Mutating a nanobody against a possible bacterial arsenate reductase

The target, a possible arsenate reductase from bacteria: MIQIFGTAKCKATRAAQRFFADRGIKVQLVELREKGLSKGELASVARAVGGVRALYDAESARVKERGLQHLGPSDARIAELLVDDPLLLRTPIVRDGTRACVGAAEATWKAFADAAKGG

The starting nanobody, numbered sequentially along the chain: QVQLVESGGGLVQAGGSLRLSCAASGFTFEIEAMNWFRRAPGKEREFVAAILWSDGVTFYTDSVQGRFTISRDHAKNTVSLQMNSLRPEDTAVYYCAAIVWRDGGFTSYWGQGTRVTVSA

A model of the two together, with the target as the first chain:
Amino acid sequence: MIQIFGTAKCKATRAAQRFFADRGIKVQLVELREKGLSKGELASVARAVGGVRALYDAESARVKERGLQHLGPSDARIAELLVDDPLLLRTPIVRDGTRACVGAAEATWKAFADAAKGG
Amino acid sequence: QVQLVESGGGLVQAGGSLRLSCAASGFTFEIEAMNWFRRAPGKEREFVAAILWSDGVTFYTDSVQGRFTISRDHAKNTVSLQMNSLRPEDTAVYYCAAIVWRDGGFTSYWGQGTRVTVSA
């Protein structure tokens, strides 16, 4: 089952949802305003994308709203922050088992879609 | 009890200056940064300036760069905002915020705000 983590107001999240829907692939949307990632889920996604820092959008509206843009947290602090406030996550996150990607990644979405049809 | 108290707001003519001050007390945790935010009538609160508490490095939103200067008194846990060349669009309630790391996250403490009105 492909999961998409994001918010309804994120344009790239909606683009990911449309991408899979246009291809007849059922996905689970996880709305980050309602539910975040567990520590285990975050660790798995971070491994897949090359580290937890890739999941932290330091330029996001949420970071700016909280005044955090210049604090420069360590990777350990970032991991804690993202569990504590999932709205700090870069979105969308698309996850399929141990594979995941972050951001607008249509080529990678296509690879996930192709695997879902073949599997 | 953690408190942030802003002062220095008021009415000023365009081109004028004001100095805002924010005193932080009751903190048992080290402050990571102090920020100024503002909320103009009918608009969302926006970031204005920040100063990192340990090394004094400063940051500003583009619209105030070169006109506003944030500074700190590290010993008194006080931050100031010197606002020069004020424009009517700087009219807002200005809020002081202190950012601390605690309990696995950044926690923000906010003052009640001080009103700045810049007349044409």

All structures here, and the direction of every change in binding, are computed predictions that no measurement has confirmed.

1. The W101F mutant scores below the starting design, which remains the incumbent, meaning the best design so far. In the binder's CDR3 loop, Trp101 rests against the target's Arg77, Glu80 and Leu81, all in a helix. Phenylalanine is also aromatic but offers less surface, which may be the cost. The mutant cannot be placed reliably on the target, so its contacts are unknown.

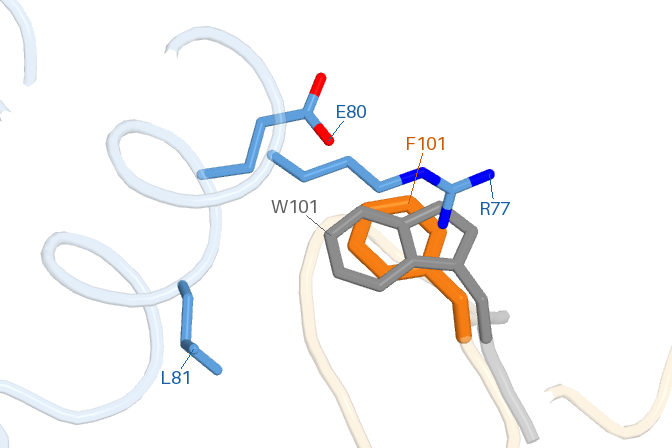
W101F beside target Arg77, Glu80 and Leu81, with the old side chain gray, the new one orange and target residues blue. Dashes in these pictures mark polar contacts in a single prediction; the discussion ignores those that don't recur across predictions.

2. W101Y is expected to be a weaker binder than the incumbent. Tyrosine, like tryptophan, combines a ring with a hydrogen-bond donor, yet no dependable model of the complex emerges. A single ring, even a polar one, seems a poor substitute for the broad indole against target Arg77, Glu80 and Leu81.

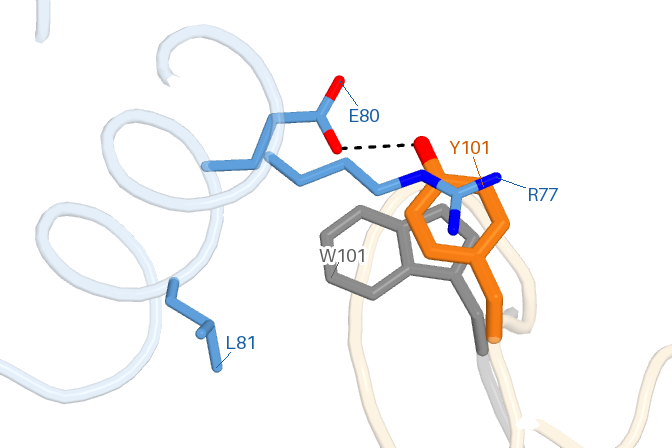
W101Y with target Arg77, Glu80 and Leu81.

3. F59Y scores above the incumbent and is carried forward. This CDR2 position lies against the target's His70 both before and after the mutation. Tyrosine keeps the ring and adds a hydroxyl, which may suit the surroundings of a polar histidine. No new hydrogen bond appears, however, so the contacts leave the gain unexplained.

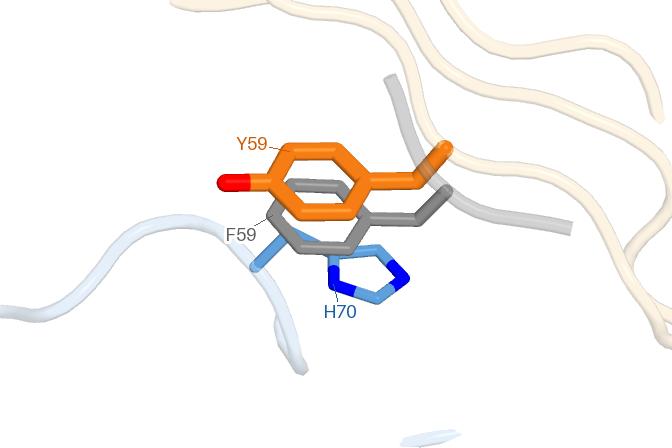
F59Y next to target His70.

4. With G105T, the nanobody is expected to be a stronger binder, and this mutant becomes the incumbent. Gly105 in CDR3 only grazes the target's Leu81 and Asp84. Threonine settles against Asp84 and hydrogen-bonds to both it and target Arg66. A hydroxyl can both donate and accept hydrogen bonds, which probably suits a spot between an acidic and a basic side chain.

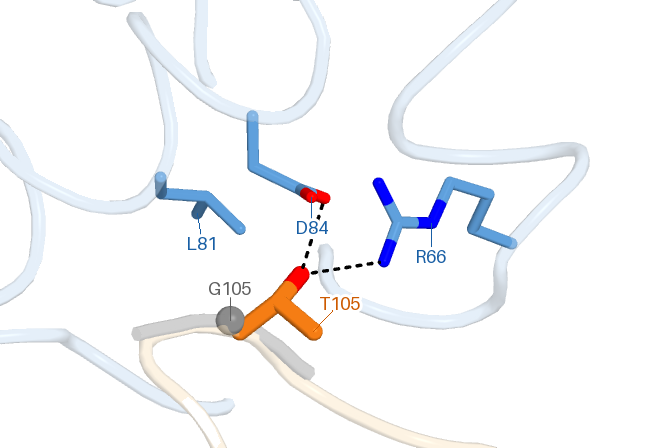
G105T among target Arg66, Leu81 and Asp84.

5. F106I scores far below the incumbent. Phe106 in CDR3 nestles among the target's Leu68, Leu71, Pro73 and Leu81, while its backbone hydrogen-bonds to target Arg66. Isoleucine keeps that bond but loses Leu71 and Pro73, and the binder's Thr105 loses its own bond to Arg66. A short, branched side chain apparently cannot span this hydrophobic patch.

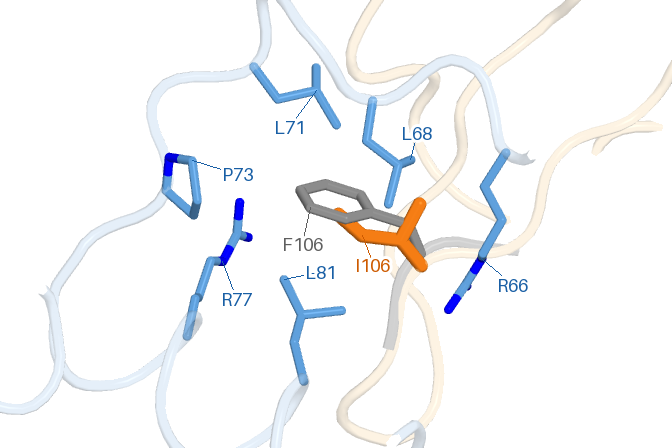
F106I with target Arg66, Leu68, Leu71, Pro73, Arg77 and Leu81.

6. T105D scores about level with the incumbent, so threonine stays. Aspartate replaces the hydrogen bonds to target Arg66 and Asp84 with a salt bridge to Arg66, but it still touches Asp84, bringing like charges together. The attraction and the repulsion plausibly cancel.

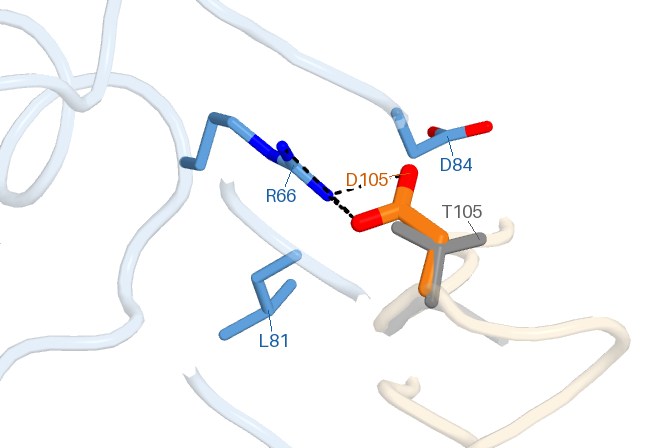
T105D among target Arg66, Leu81 and Asp84.

7. The W101E mutant is expected to be a much weaker binder than the incumbent, whose Trp101 lies against target Arg77 and Glu80. Glutamate could in principle pair with Arg77, but it gives up the indole and could repel Glu80. These remain inferences, because the mutant's position on the target is uncertain.

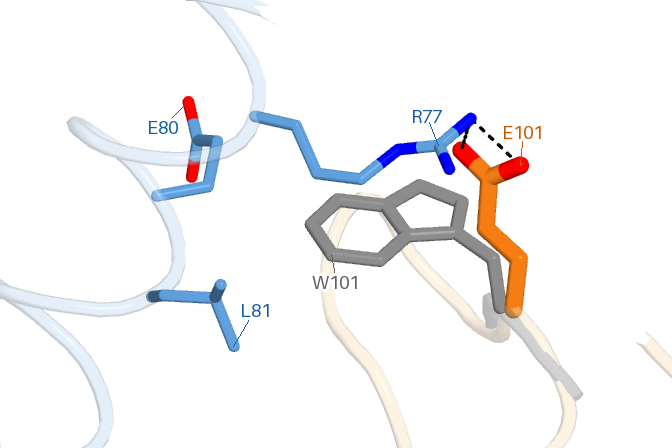
W101E beside target Arg77, Glu80 and Leu81.

8. F106L scores far below the incumbent. Leucine retains the backbone bond to target Arg66 and touches Leu71 and Leu81, but lets go of Leu68 and Pro73. The bond from binder Thr105 to Arg66 also disappears. Hydrophobicity alone seems insufficient here, and the reach and flat shape of the phenyl ring probably matter.

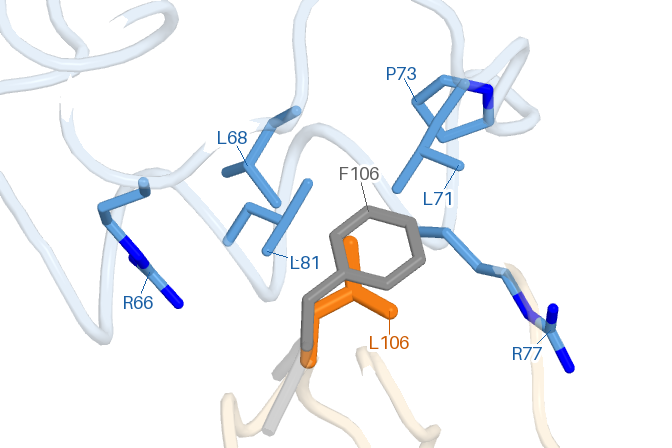
F106L with target Arg66, Leu68, Leu71, Pro73, Arg77 and Leu81.

9. A much weaker binder is expected from Y59N. Where Tyr59 leans on the target's His70, asparagine only brushes Gln69 and His70. Over in CDR1, the binder's Asn35 also loses its hydrogen bond to the backbone of target Gly67. The ring may therefore help seat this whole target loop against the nanobody.

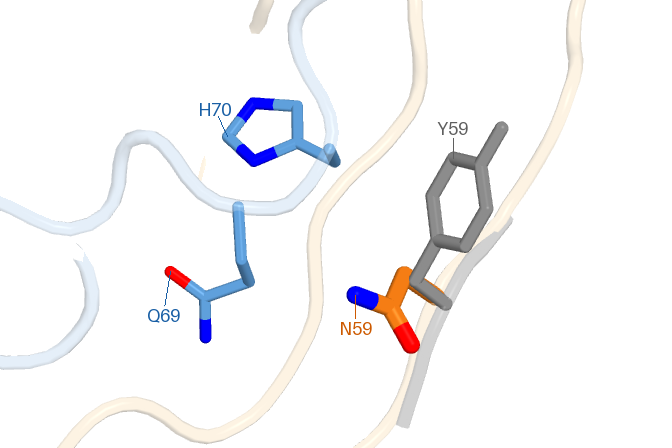
Y59N near target Gln69 and His70.

10. The F106M mutant scores below the incumbent. Methionine preserves the backbone bond to target Arg66 and the contacts with Leu68, Leu71 and Leu81, but misses Pro73, and binder Thr105 again loses its bond to Arg66. A flexible chain may adapt to the patch better than leucine or isoleucine does, while still falling short of phenylalanine.

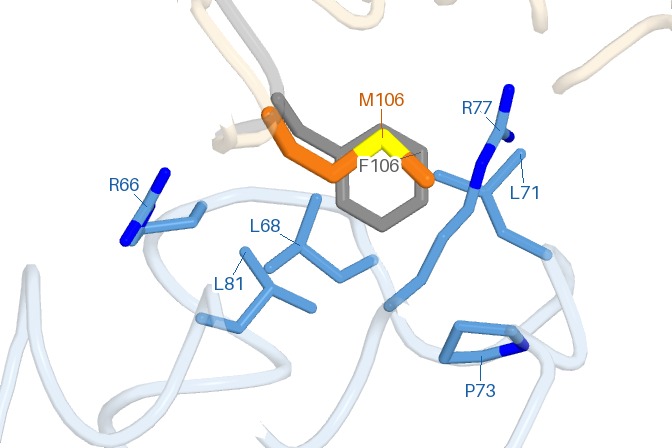
F106M with target Arg66, Leu68, Leu71, Pro73, Arg77 and Leu81.

11. G104R is expected to be a stronger binder and takes over as the incumbent. Gly104 in CDR3 makes only glancing contact with target Glu80, Leu81 and Asp84, whereas arginine lies against Glu80. Its charge comes close to the like charge of target Lys39, and binder Thr105 gives up its bond to target Arg66. Added contact with an oppositely charged residue appears to outweigh both drawbacks.

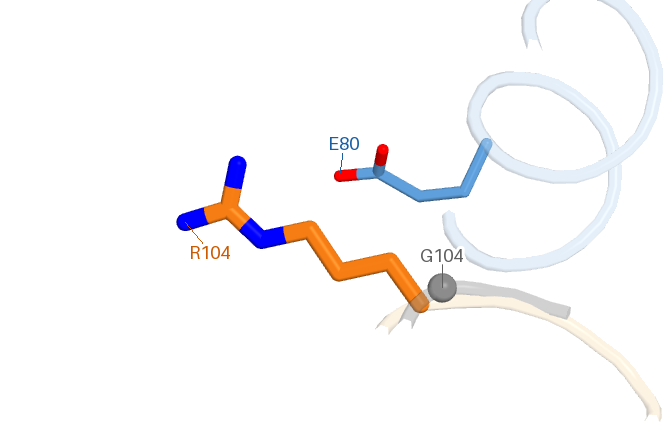
G104R next to target Glu80.

12. T105D, now made alongside the binder's Arg104, scores far below the incumbent. Threonine's hydrogen bond and close fit to target Asp84 give way to a salt bridge with target Arg66 and a like-charge approach to Asp84. Binder Leu52 also loses contact with target His70. The same mutation is neutral in mutant 6, so its effect depends on the neighbouring residue, perhaps because the loop adjusts less easily without glycine at 104.

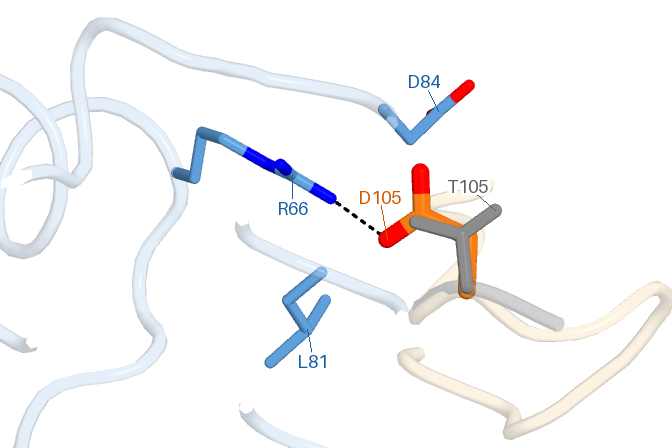
T105D with target Arg66, Leu81 and Asp84.

13. S108W is expected to be a far weaker binder than the incumbent. Ser108 in CDR3 just reaches the target's Arg66. Tryptophan can stack on arginine, but it may be too bulky for this spot. The mutant yields no trustworthy bound arrangement in which to check that idea.

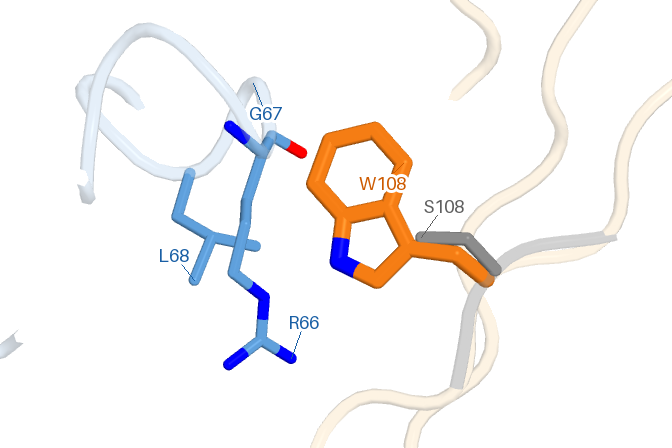
S108W laid onto the earlier design's pose, with target Arg66, Gly67 and Leu68.

14. W101Q scores far below the incumbent. Trp101 covers target Arg77, Glu80 and Leu81, and with glutamine in its place the complex cannot be modelled with confidence. Since glutamine is neutral, negative charge is unlikely to be the whole explanation for W101E. Loss of the large indole is the common factor at this position.

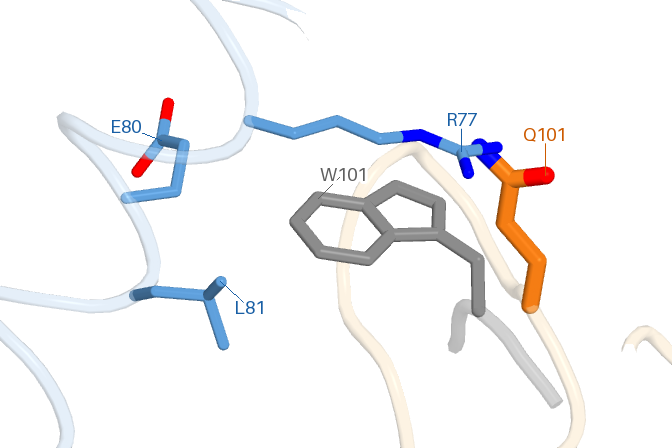
W101Q laid onto the earlier design's pose, with target Arg77, Glu80 and Leu81.

15. F106S is expected to be a weaker binder than the incumbent. Serine keeps the backbone bond to target Arg66 but leaves the hydrophobic patch altogether. Elsewhere, binder Glu32 meets target Leu71, binder Phe47 replaces Leu52 against target His70, and binder Ser108 hydrogen-bonds to the Arg66 backbone. These adjustments may explain why serine costs less than leucine or isoleucine despite its smaller size.

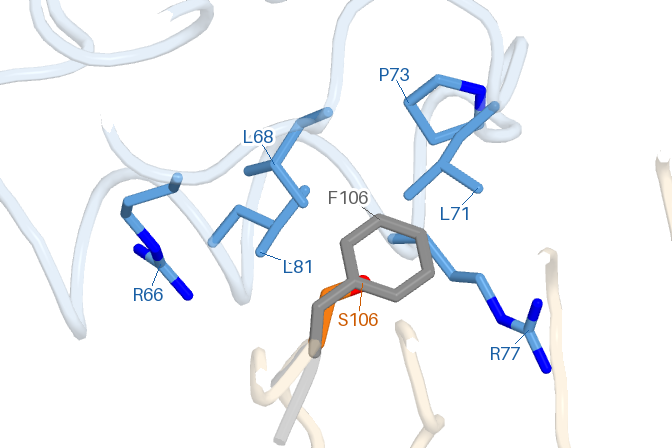
F106S with target Arg66, Leu68, Leu71, Pro73, Arg77 and Leu81.

16. S108E scores above the incumbent and is kept. Serine scarcely meets the target's Arg66, while glutamate lies along it and forms a salt bridge. The longer reach and complementary charge probably account for the gain, which comes even though binder Trp101 loses contact with target Leu81.

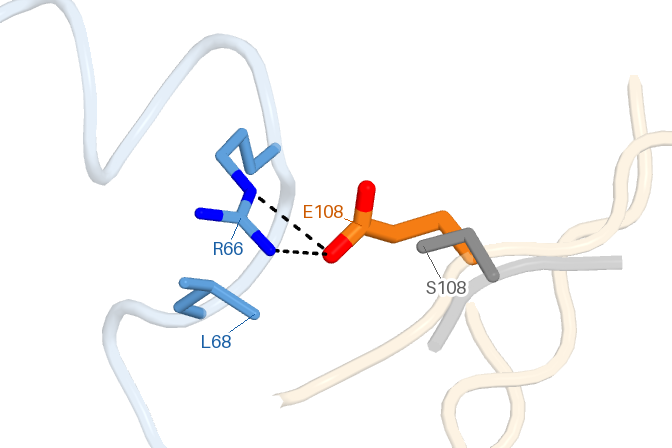
S108E beside target Arg66 and Leu68.

17. With Y59L, a weaker binder is expected. Leucine maintains tyrosine's contact with target His70 and adds Gln69, while binder Leu52 gains contact with target Leu71. The added contacts do not account for the decline. A flat aromatic ring may simply be a better partner for histidine than a branched aliphatic group.

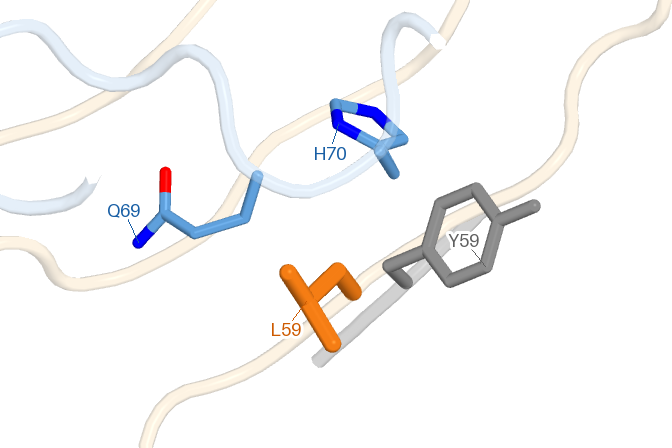
Y59L near target Gln69 and His70.

18. The E108D mutant scores below the incumbent. Aspartate still forms the salt bridge to target Arg66 but, being a methylene shorter, no longer rests along that side chain. Because the charge is unchanged, the comparison suggests that glutamate's length contributes as well.

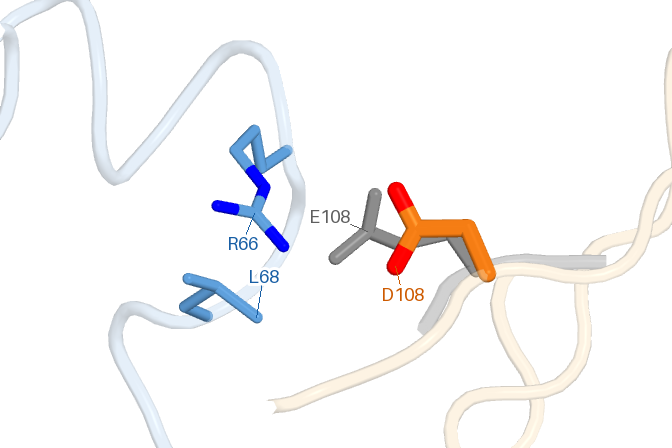
E108D beside target Arg66 and Leu68.

19. F106H is expected to be a much weaker binder than the incumbent. Histidine holds the backbone bond to target Arg66 and touches Leu68, Leu71 and Leu81, and binder Trp101 regains Leu81, but the contact with target Pro73 is lost. A smaller, polar ring is probably a poor match for such nonpolar surroundings.

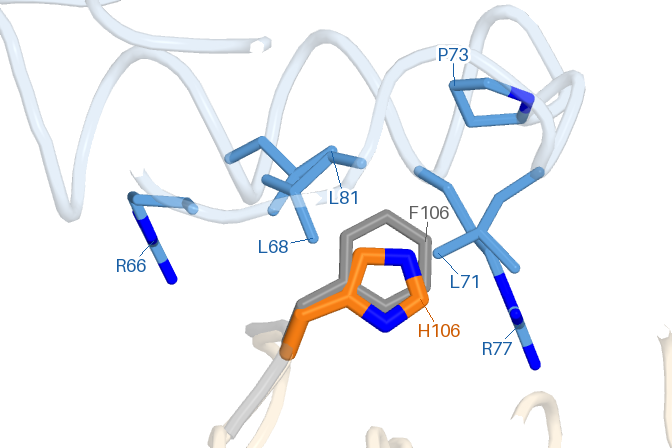
F106H with target Arg66, Leu68, Leu71, Pro73, Arg77 and Leu81.

The best design overall is mutant 16, which carries F59Y, G104R, G105T and S108E. It scores far above the starting nanobody, and its interface is predicted with confidence.

Its sequence: QVQLVESGGGLVQAGGSLRLSCAASGFTFEIEAMNWFRRAPGKEREFVAAILWSDGVTYYTDSVQGRFTISRDHAKNTVSLQMNSLRPEDTAVYYCAAIVWRDRTFTEYWGQGTRVTVSA

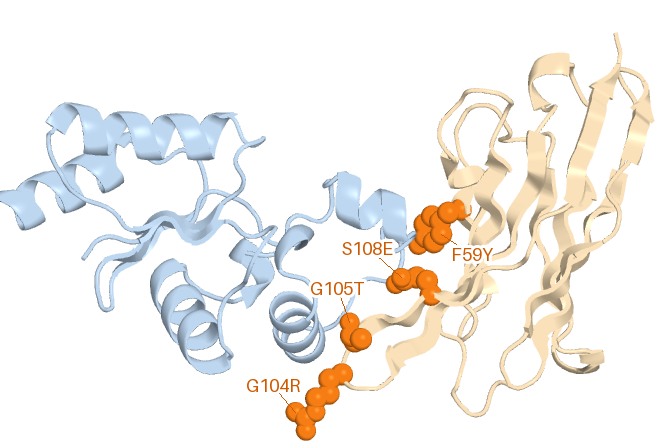
The final complex, with the target pale blue, the binder pale orange and the side chains that differ from the start as orange spheres.

Against this target, the predictions favor an interface built on large aromatic side chains. Binder position 101 prefers tryptophan against the helix bearing target Arg77 and Glu80. Position 106 prefers phenylalanine on the target patch of Leu68, Leu71, Pro73 and Leu81, where no replacement tried reaches Pro73. Position 59 does best with tyrosine against target His70.

Around these, the predictions favor polar side chains matched to their neighbours. Arginine suits position 104, where it forms a salt bridge with target Glu80 in the final model. Neutral threonine suits 105, hydrogen-bonding to target Asp84, and glutamate suits 108, being long enough to lie along target Arg66 as well as pair with it. The final model also retains the salt bridge from binder Glu32 to target Arg77, and has binder Asn35, Phe37, Phe47 and Ile99 engaging the target loop from Gly67 to Leu71, although no mutant tests these positions.

The predictions argue against smaller rings or polar side chains at binder position 101, aliphatic or polar replacements at 106, and removing the ring at 59. They also disfavor tryptophan at 108, shortening its glutamate to aspartate, and, once Arg104 is present, an aspartate at 105 beside the target's Asp84.